Researcher: An isoleucine in a loop lies at the heart of this site on a PDZ domain-containing protein from Amphimedon queenslandica. The binder is a nanobody, numbered sequentially rather than by an antibody scheme.

Target: MECSTVIAASTLELVQIIVGLSPGQGLGLSIVGRRGSPTGDVPIYVKRILPESVLQKDSKIKTGDELVVVNDLIIHNVTKDYATEALTNVQGTVRLLLIQDL

Starting nanobody: EVQLLESGGGEVQPGGSLRLSCAASGFTISRYVTSWYRQAPGKQREWVSTILKVGITEYAESVKGRFTISRDNAKNTLYLQMSSLRAEDTAVYYCAKLAVRGAGYFRDESAYGYWGQGTLVTVKP

Backbone model:
């Protein structure tokens, strides 16, 4: 990779993650965004991945990844509360789309 | 007021190519999710492709590899480049803007609050 700037769009990659959840199992994922933002104009980022979660074991997800889609639901530029509700409500097979800085 | 104006439809032979345009006004195209839908005669309107604010694109399985959604933010215009066209691609094509910023199921027609009038694409034998 040849880069003359520290932040270049060419270093960002779209990552798709598909995991299966047992009934009652959560993703084990916490996020960060702007709390209470009235516009939701900030990205949603992965904050923490629980060590024993399916995401830690079975996926390439990393702290700092930007989360943009859950299943077919767009959560890019939504409030943190909206994104948290969407993530809490997932069941079974879950598809995540992330933007990852490599 | 939000307006979407499609153009670029026409007749084309199988295997041919067309580029559809959707000129947007009343909103900044890069700040909202926009999509292409199509409706063949006698069928339900179906999702074709979506572009997110960050530029991520999604495609219906039936068009993946043949169609490319893009936008020109300076011209406030959405595009659909269609290639390897088939008879089953014959439809009226619509561009649509998601009703709210950044939220909604992008395949869910009811999430889209603003639609263009459509442009007809006919793939002839």
């Amino acid at each position: 990779m040849e880069c003359s700037t520290v932040i270049a769009a060419s270093t960002l990659e779209l990552v798709q993650i598909i995991v299966g959840l047992s009934p009652g199992q959560g993703l084990g994922l916490s996020i960060v965004g702007r709390r209470g933002s009235p516009t939701g104009d900030v990205p949603i980022y992965v904050k923490r991945i629980l060590p024993e979660s399916v995401l830690q074991k079975d996926s390439k997800i990393k702290t700092g990844d930007e989360l943009v889609v859950v299943n077919d639901l767009i959560i890019h530029n939504v409030t943190k509360d909206y994104a948290t509700e969407a993530l809490t409500n997932v069941q079974g097979t879950v598809r995540l789309l992330l933007i990852q800085d490599l | 007021e939000v307006q979407l104006l499609e153009s670029g439809g026409g007749e084309v032979q199988p295997g041919g190519s067309l580029r559809l345009s959707c000129a947007a006004s009343g909103f900044t195209i890069s700040r909202y999710v926009t999509s292409w839908y199509r409706q063949a005669p006698g069928k339900q309107r179906e999702w074709v492709s979506t572009i997110l604010k960050v530029g991520i694109t999604e495609y219906a399985e039936s068009v993946k590899g043949r169609f490319t959604i893009s936008r020109d933010n300076a011209k406030n215009t959405l595009y659909l480049q269609m290639s390897s066209l088939r008879a089953e691609d014959t439809a009226v094509y619509y561009c649509a803007k998601l009703a709210v910023r950044g939220a909604g199921y992008f395949r869910d027609e009811s999430a889209y609050g603003y639609w263009g009038q459509g442009t007809l694409v006919t793939v002839k034998p």

How do they meet?

Modeller: The structures are computed, and each effect on binding comes from a calculated assessment of the interface, not an experiment. That isoleucine, target Ile74, lies against binder Val33 in CDR1, Leu52 in CDR2 and Phe106 in CDR3. The CDR3 backbone also hydrogen-bonds to target Asp72 and Ile74.

Researcher: The first step is L98D+V100S in CDR3. Leu98 grazes target Ile74, and Val100 has no lasting contact. Is this an upgrade or a downgrade for binding?

Modeller: A predicted downgrade, with no reliable placement on the target. A charge beside hydrophobic Ile74 may be costly, but the mutations cannot be judged separately.

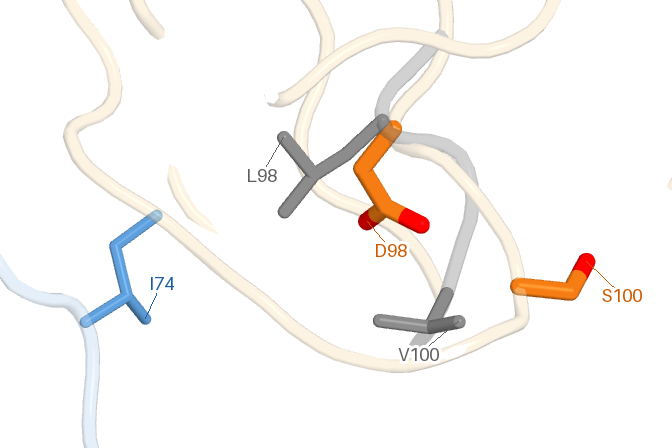
L98D+V100S overlaid on the earlier pose near target Ile74, with old side chains gray, new ones orange and target residues blue. The close-ups each come from a single predicted structure, whose polar contacts are dashed; the description keeps to bonds found in a majority of the models.

Researcher: Binder Phe106 rests against target Asp72 and Ile74, pairing backbones with Asp72. Does F106K gain or lose affinity?

Modeller: It is predicted to lose affinity, and its position becomes uncertain. Lysine's charged tip probably suits this partly hydrophobic patch poorly.

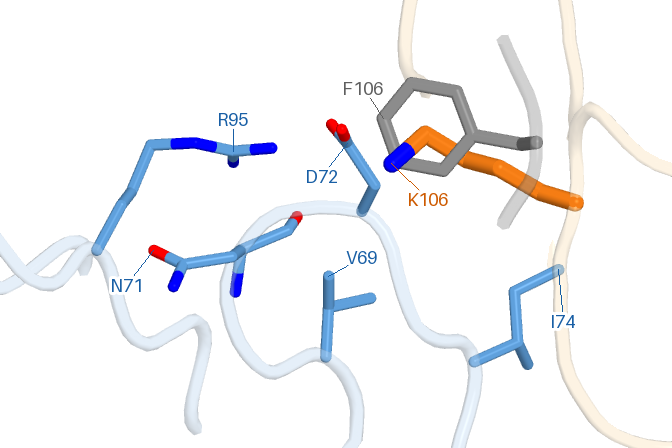
F106K beside target Val69, Asp72 and Ile74.

Researcher: What does F106P, replacing the same ring, do to binding?

Modeller: Modelled binding weakens, with no dependable pose. Proline lacks an amide hydrogen and restricts the backbone, which could disrupt pairing with target Asp72.

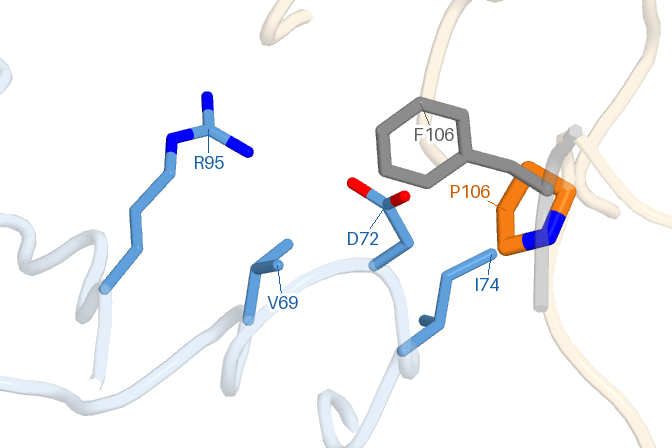
F106P overlaid on the earlier pose near target Asp72 and Ile74.

Researcher: Ala103 in CDR3 brushes target Ile74, Val78 and Tyr82. Is A103G an upgrade or a downgrade?

Modeller: A predicted upgrade, and it becomes the running best. Gly103 lightly touches those residues and target His76, while the backbone of binder Gly104 gains a hydrogen bond to target Tyr82, on a helix. Losing the methyl group may let the loop settle more comfortably.

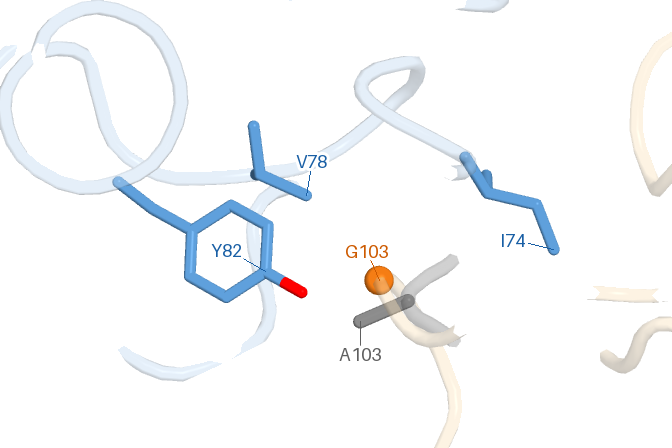
A103G near target Ile74, Val78 and Tyr82.

Researcher: Binder Phe106 now lies against target Val69 as well as Asp72 and Ile74. Does F106M gain or lose affinity?

Modeller: Neither; predicted affinity is about the same, so phenylalanine stays. Methionine keeps the packing and backbone pairing, plausibly because it too is large and hydrophobic, though binder Gly104 loses its bond to target Tyr82.

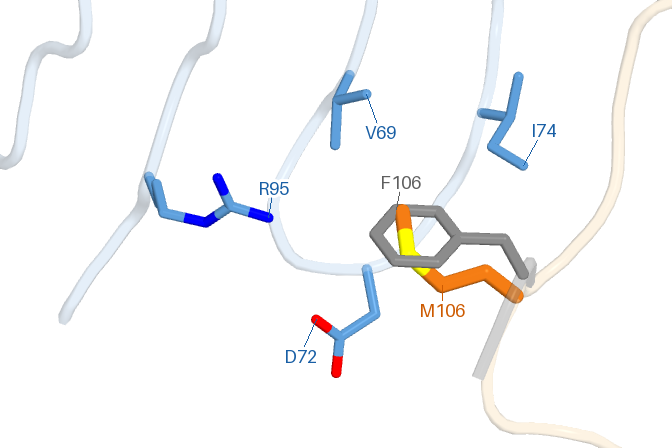
F106M beside target Val69, Asp72 and Ile74.

Researcher: Tyr105 in CDR3 leans on target Asp72 and Leu73. What consequence does Y105R have?

Modeller: Computed binding strengthens, and the mutation is carried forward. Arg105 keeps that packing and forms a salt bridge with Asp72, while binder Arg107 loses its own. Position 105 may be the better place from which to meet that negative charge.

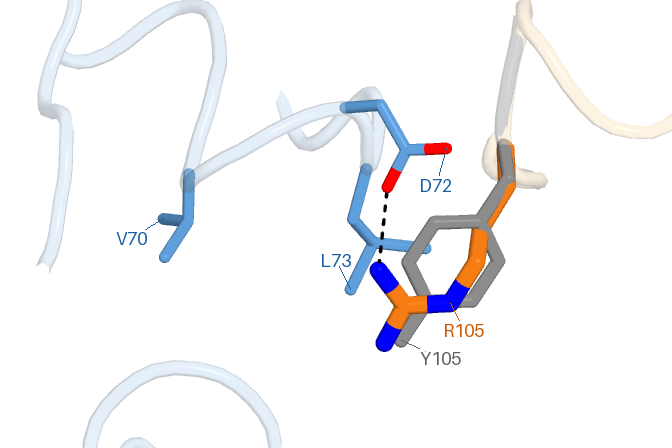
Y105R beside target Asp72 and Leu73.

Researcher: In CDR3, Gly102 skims target Asn77 and Val78, and Gly103 skims target Ile74, Val78 and Tyr82. Is G102L+G103D an upgrade or a downgrade?

Modeller: A large predicted downgrade, without a credible pose. Either side chain might crowd the target or prevent a bend that glycine allows.

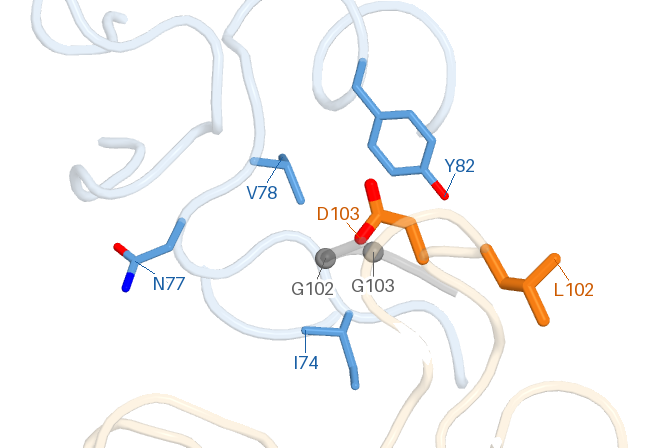
G102L+G103D near target Ile74, Asn77, Val78 and Tyr82.

Researcher: With Arg105 in place, binder Phe106 still covers target Val69, Asp72 and Ile74. Does F106M gain or lose affinity here?

Modeller: It loses predicted affinity. Methionine keeps the same contacts, and binder Gly104 again loses its bond to target Tyr82. That also happened in the earlier tie, so the contacts do not explain the difference.

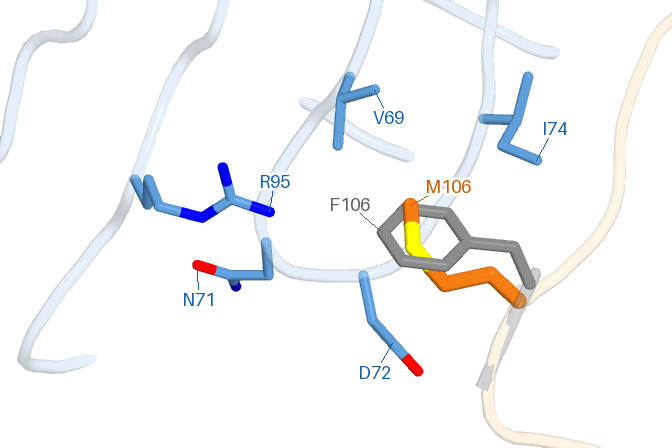
F106M near target Val69, Asp72 and Ile74.

Researcher: Binder Gly103 sits lightly by target Ile74, Val78 and Tyr82, while binder Arg105 meets target Leu73 and bridges to Asp72. What does G103F+R105H do?

Modeller: Predicted binding becomes far weaker, with no trustworthy pose. Phenylalanine may be too bulky, and mostly neutral histidine would replace the salt bridge poorly; either could be responsible.

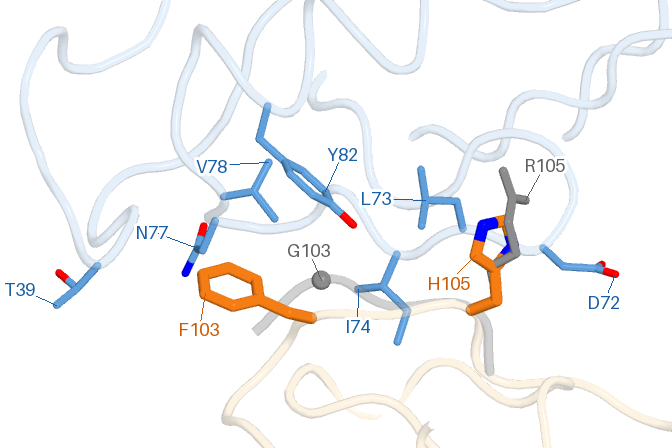
G103F+R105H near target Asp72, Leu73, Val78 and Tyr82.

Researcher: Leu52 in CDR2 presses against target Ile74. Is L52V an upgrade or a downgrade?

Modeller: A computed downgrade. Valine only grazes target Val68, Ile74 and His76, and packing against His76 passes from binder Val54 to Lys53. The shorter side chain probably cannot reach Ile74 well.

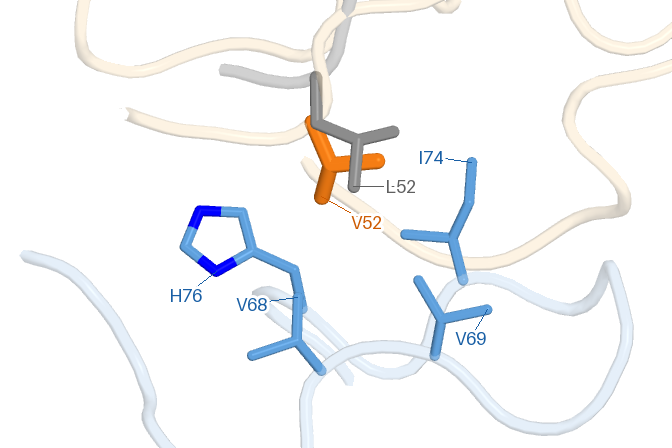
L52V beside target Val68, Ile74 and His76.

Researcher: In the running best, Lys53 in CDR2 just reaches target Asn77, and Arg101 in CDR3 has no persistent contact. Does K53Y+R101P gain or lose affinity?

Modeller: It gains predicted affinity, and both mutations are kept. Tyr53 lies against target Val68 and His76, Pro101 brushes His76 and Asn77, and binder Gly103 gains a backbone-to-backbone hydrogen bond with His76. The aromatic ring may add packing while proline shapes the loop, but neither can take the credit alone.

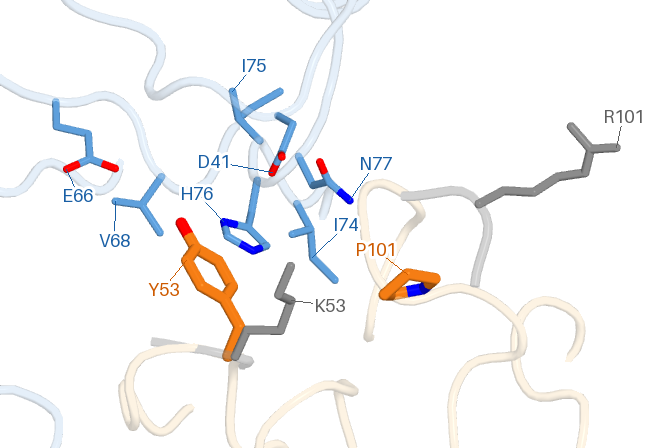
K53Y+R101P near target Val68, His76 and Asn77.

Researcher: Binder Leu98 still makes only glancing contact with target Ile74. How does L98Y affect binding?

Modeller: Modelled binding becomes far weaker, although tyrosine does pack against Ile74. The contacts do not explain this; perhaps the larger ring strains CDR3.

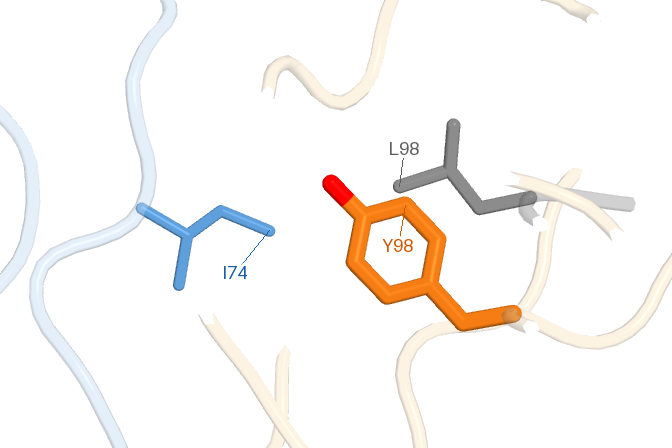
L98Y beside target Ile74.

Researcher: Binder Arg105 lies along target Asp72 and Leu73, with its salt bridge to Asp72. Is R105I an upgrade or a downgrade?

Modeller: A predicted downgrade. Isoleucine keeps the packing but loses the bridge. Binder Arg107 regains its bridge and binder Leu98 settles against target Ile74, yet these do not compensate, suggesting that charge is most useful at position 105.

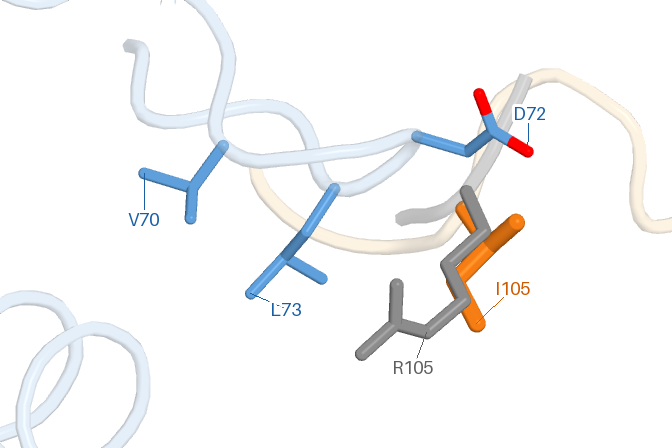
R105I beside target Asp72 and Leu73.

Researcher: In CDR2, Val54 now has no stable contact, and Ile56 rests on target Leu14. Does V54I+I56L gain or lose affinity?

Modeller: It loses computed affinity. Both new residues meet Leu14, and Leu56 also reaches target Leu97, but binder Gly103 loses its backbone bond to target His76. Extra packing on these strands may shift the binder at CDR3's expense.

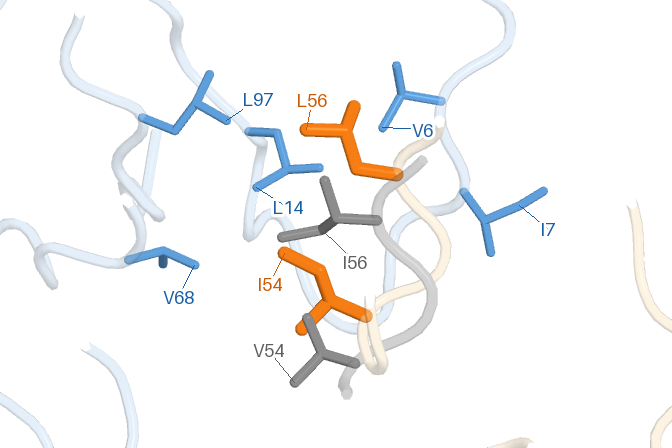
V54I+I56L near target Leu14, Val68 and Leu97.

Researcher: Binder Tyr53 covers target Val68 and His76, and binder Gly103 pairs backbones with His76. What follows from Y53K+G103A?

Modeller: Predicted binding becomes far weaker, and no pose is convincing. Both mutations restore starting residues, plausibly sacrificing aromatic packing and loop freedom together.

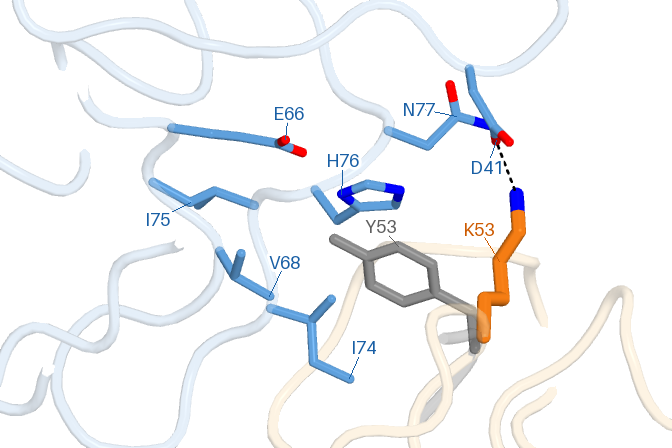
Y53K near target Val68, His76 and Asn77.

Researcher: Arg107 in CDR3 rests against target Asp72 without a salt bridge. Is R107T an upgrade or a downgrade?

Modeller: A predicted upgrade, giving a new running best. Threonine hydrogen-bonds to Asp72. With binder Arg105 already supplying the charge, a short hydroxyl side chain may fit better than a second arginine.

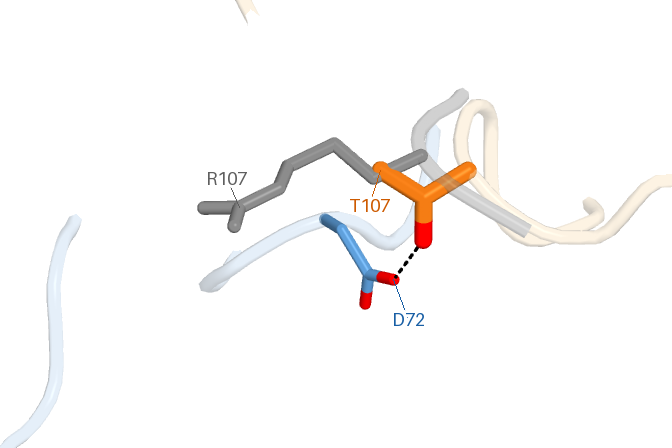
R107T beside target Asp72.

Researcher: Binder Leu52 sits against target Ile74, while binder Arg105 touches target Leu73 and bridges to Asp72. Does L52I+R105P gain or lose affinity?

Modeller: It loses a great deal of predicted affinity and cannot be placed reliably. Proline removes the charge and may distort the neighbouring backbone pairing, though isoleucine's different branching could contribute.

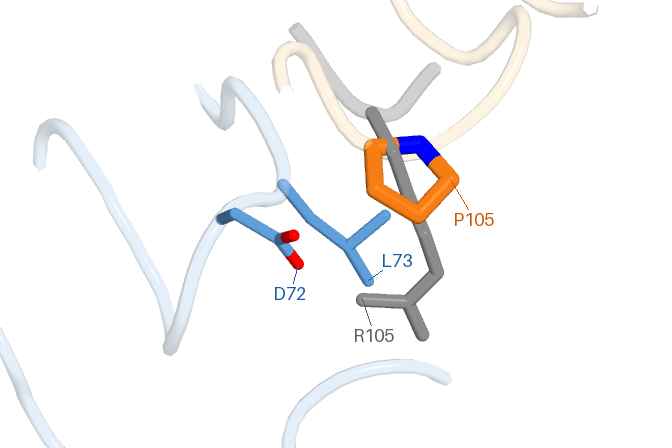
R105P beside target Asp72 and Leu73.

Researcher: Next to Thr107, binder Phe106 retains its contacts with target Val69, Asp72 and Ile74. What consequence does F106M have now?

Modeller: Computed binding weakens. Methionine keeps the same partners and backbone bond, so the contacts offer no explanation. A flat, rigid ring may simply fit this version of the interface better.

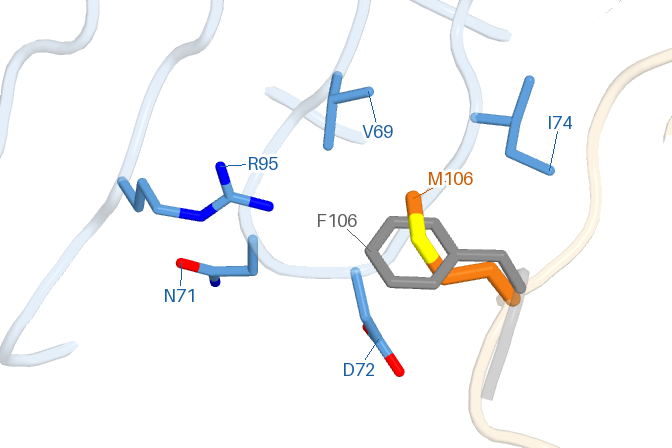
F106M among target Val69, Asp72 and Ile74.

Researcher: Which design is best overall?

Modeller: The one carrying K53Y+R101P+A103G+Y105R+R107T. It is predicted to bind far better than the start, with moderate confidence in its modelled interface.

Its sequence: EVQLLESGGGEVQPGGSLRLSCAASGFTISRYVTSWYRQAPGKQREWVSTILYVGITEYAESVKGRFTISRDNAKNTLYLQMSSLRAEDTAVYYCAKLAVPGGGRFTDESAYGYWGQGTLVTVKP

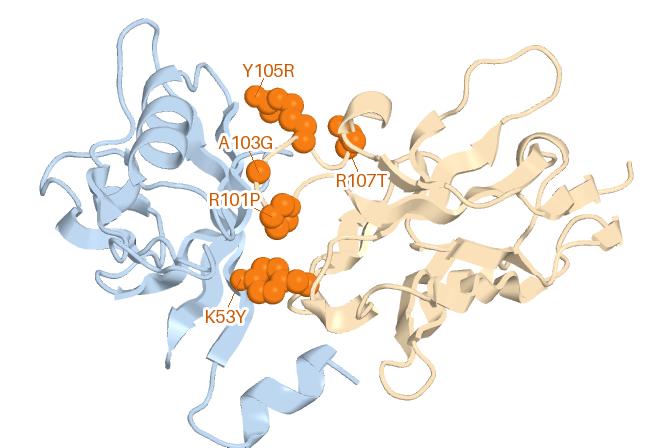
The whole final complex, with the target pale blue, the binder pale orange and side chains that differ from the start as orange spheres.

Researcher: What does this target want from a binder?

Modeller: The predictions favor hydrophobic cover for target Ile74, with leucine at binder position 52 and phenylalanine at 106, where methionine at best ties. Around target Asp72, they favor arginine at 105 for a salt bridge and threonine at 107 for a hydrogen bond. They also favor glycine at 103, beside the backbone of binder Gly104, which bonds to target Ile74 and Tyr82.

Binder Tyr53, which packs against and hydrogen-bonds to target His76 in the final model, is favored together with Pro101. Binder Val33 meets target Ile74, binder Ile56 meets target Leu14 and Val68, and binder Glu58 bridges to target Arg95, though no step isolates their value.

The predictions disfavor lysine or proline at binder position 106, valine at 52, tyrosine at 98, losing the charge at 105 and adding bulk at 103. Extra contact alone does not ensure better predicted binding, and the favored design keeps CDR3's backbone paired with the target loop.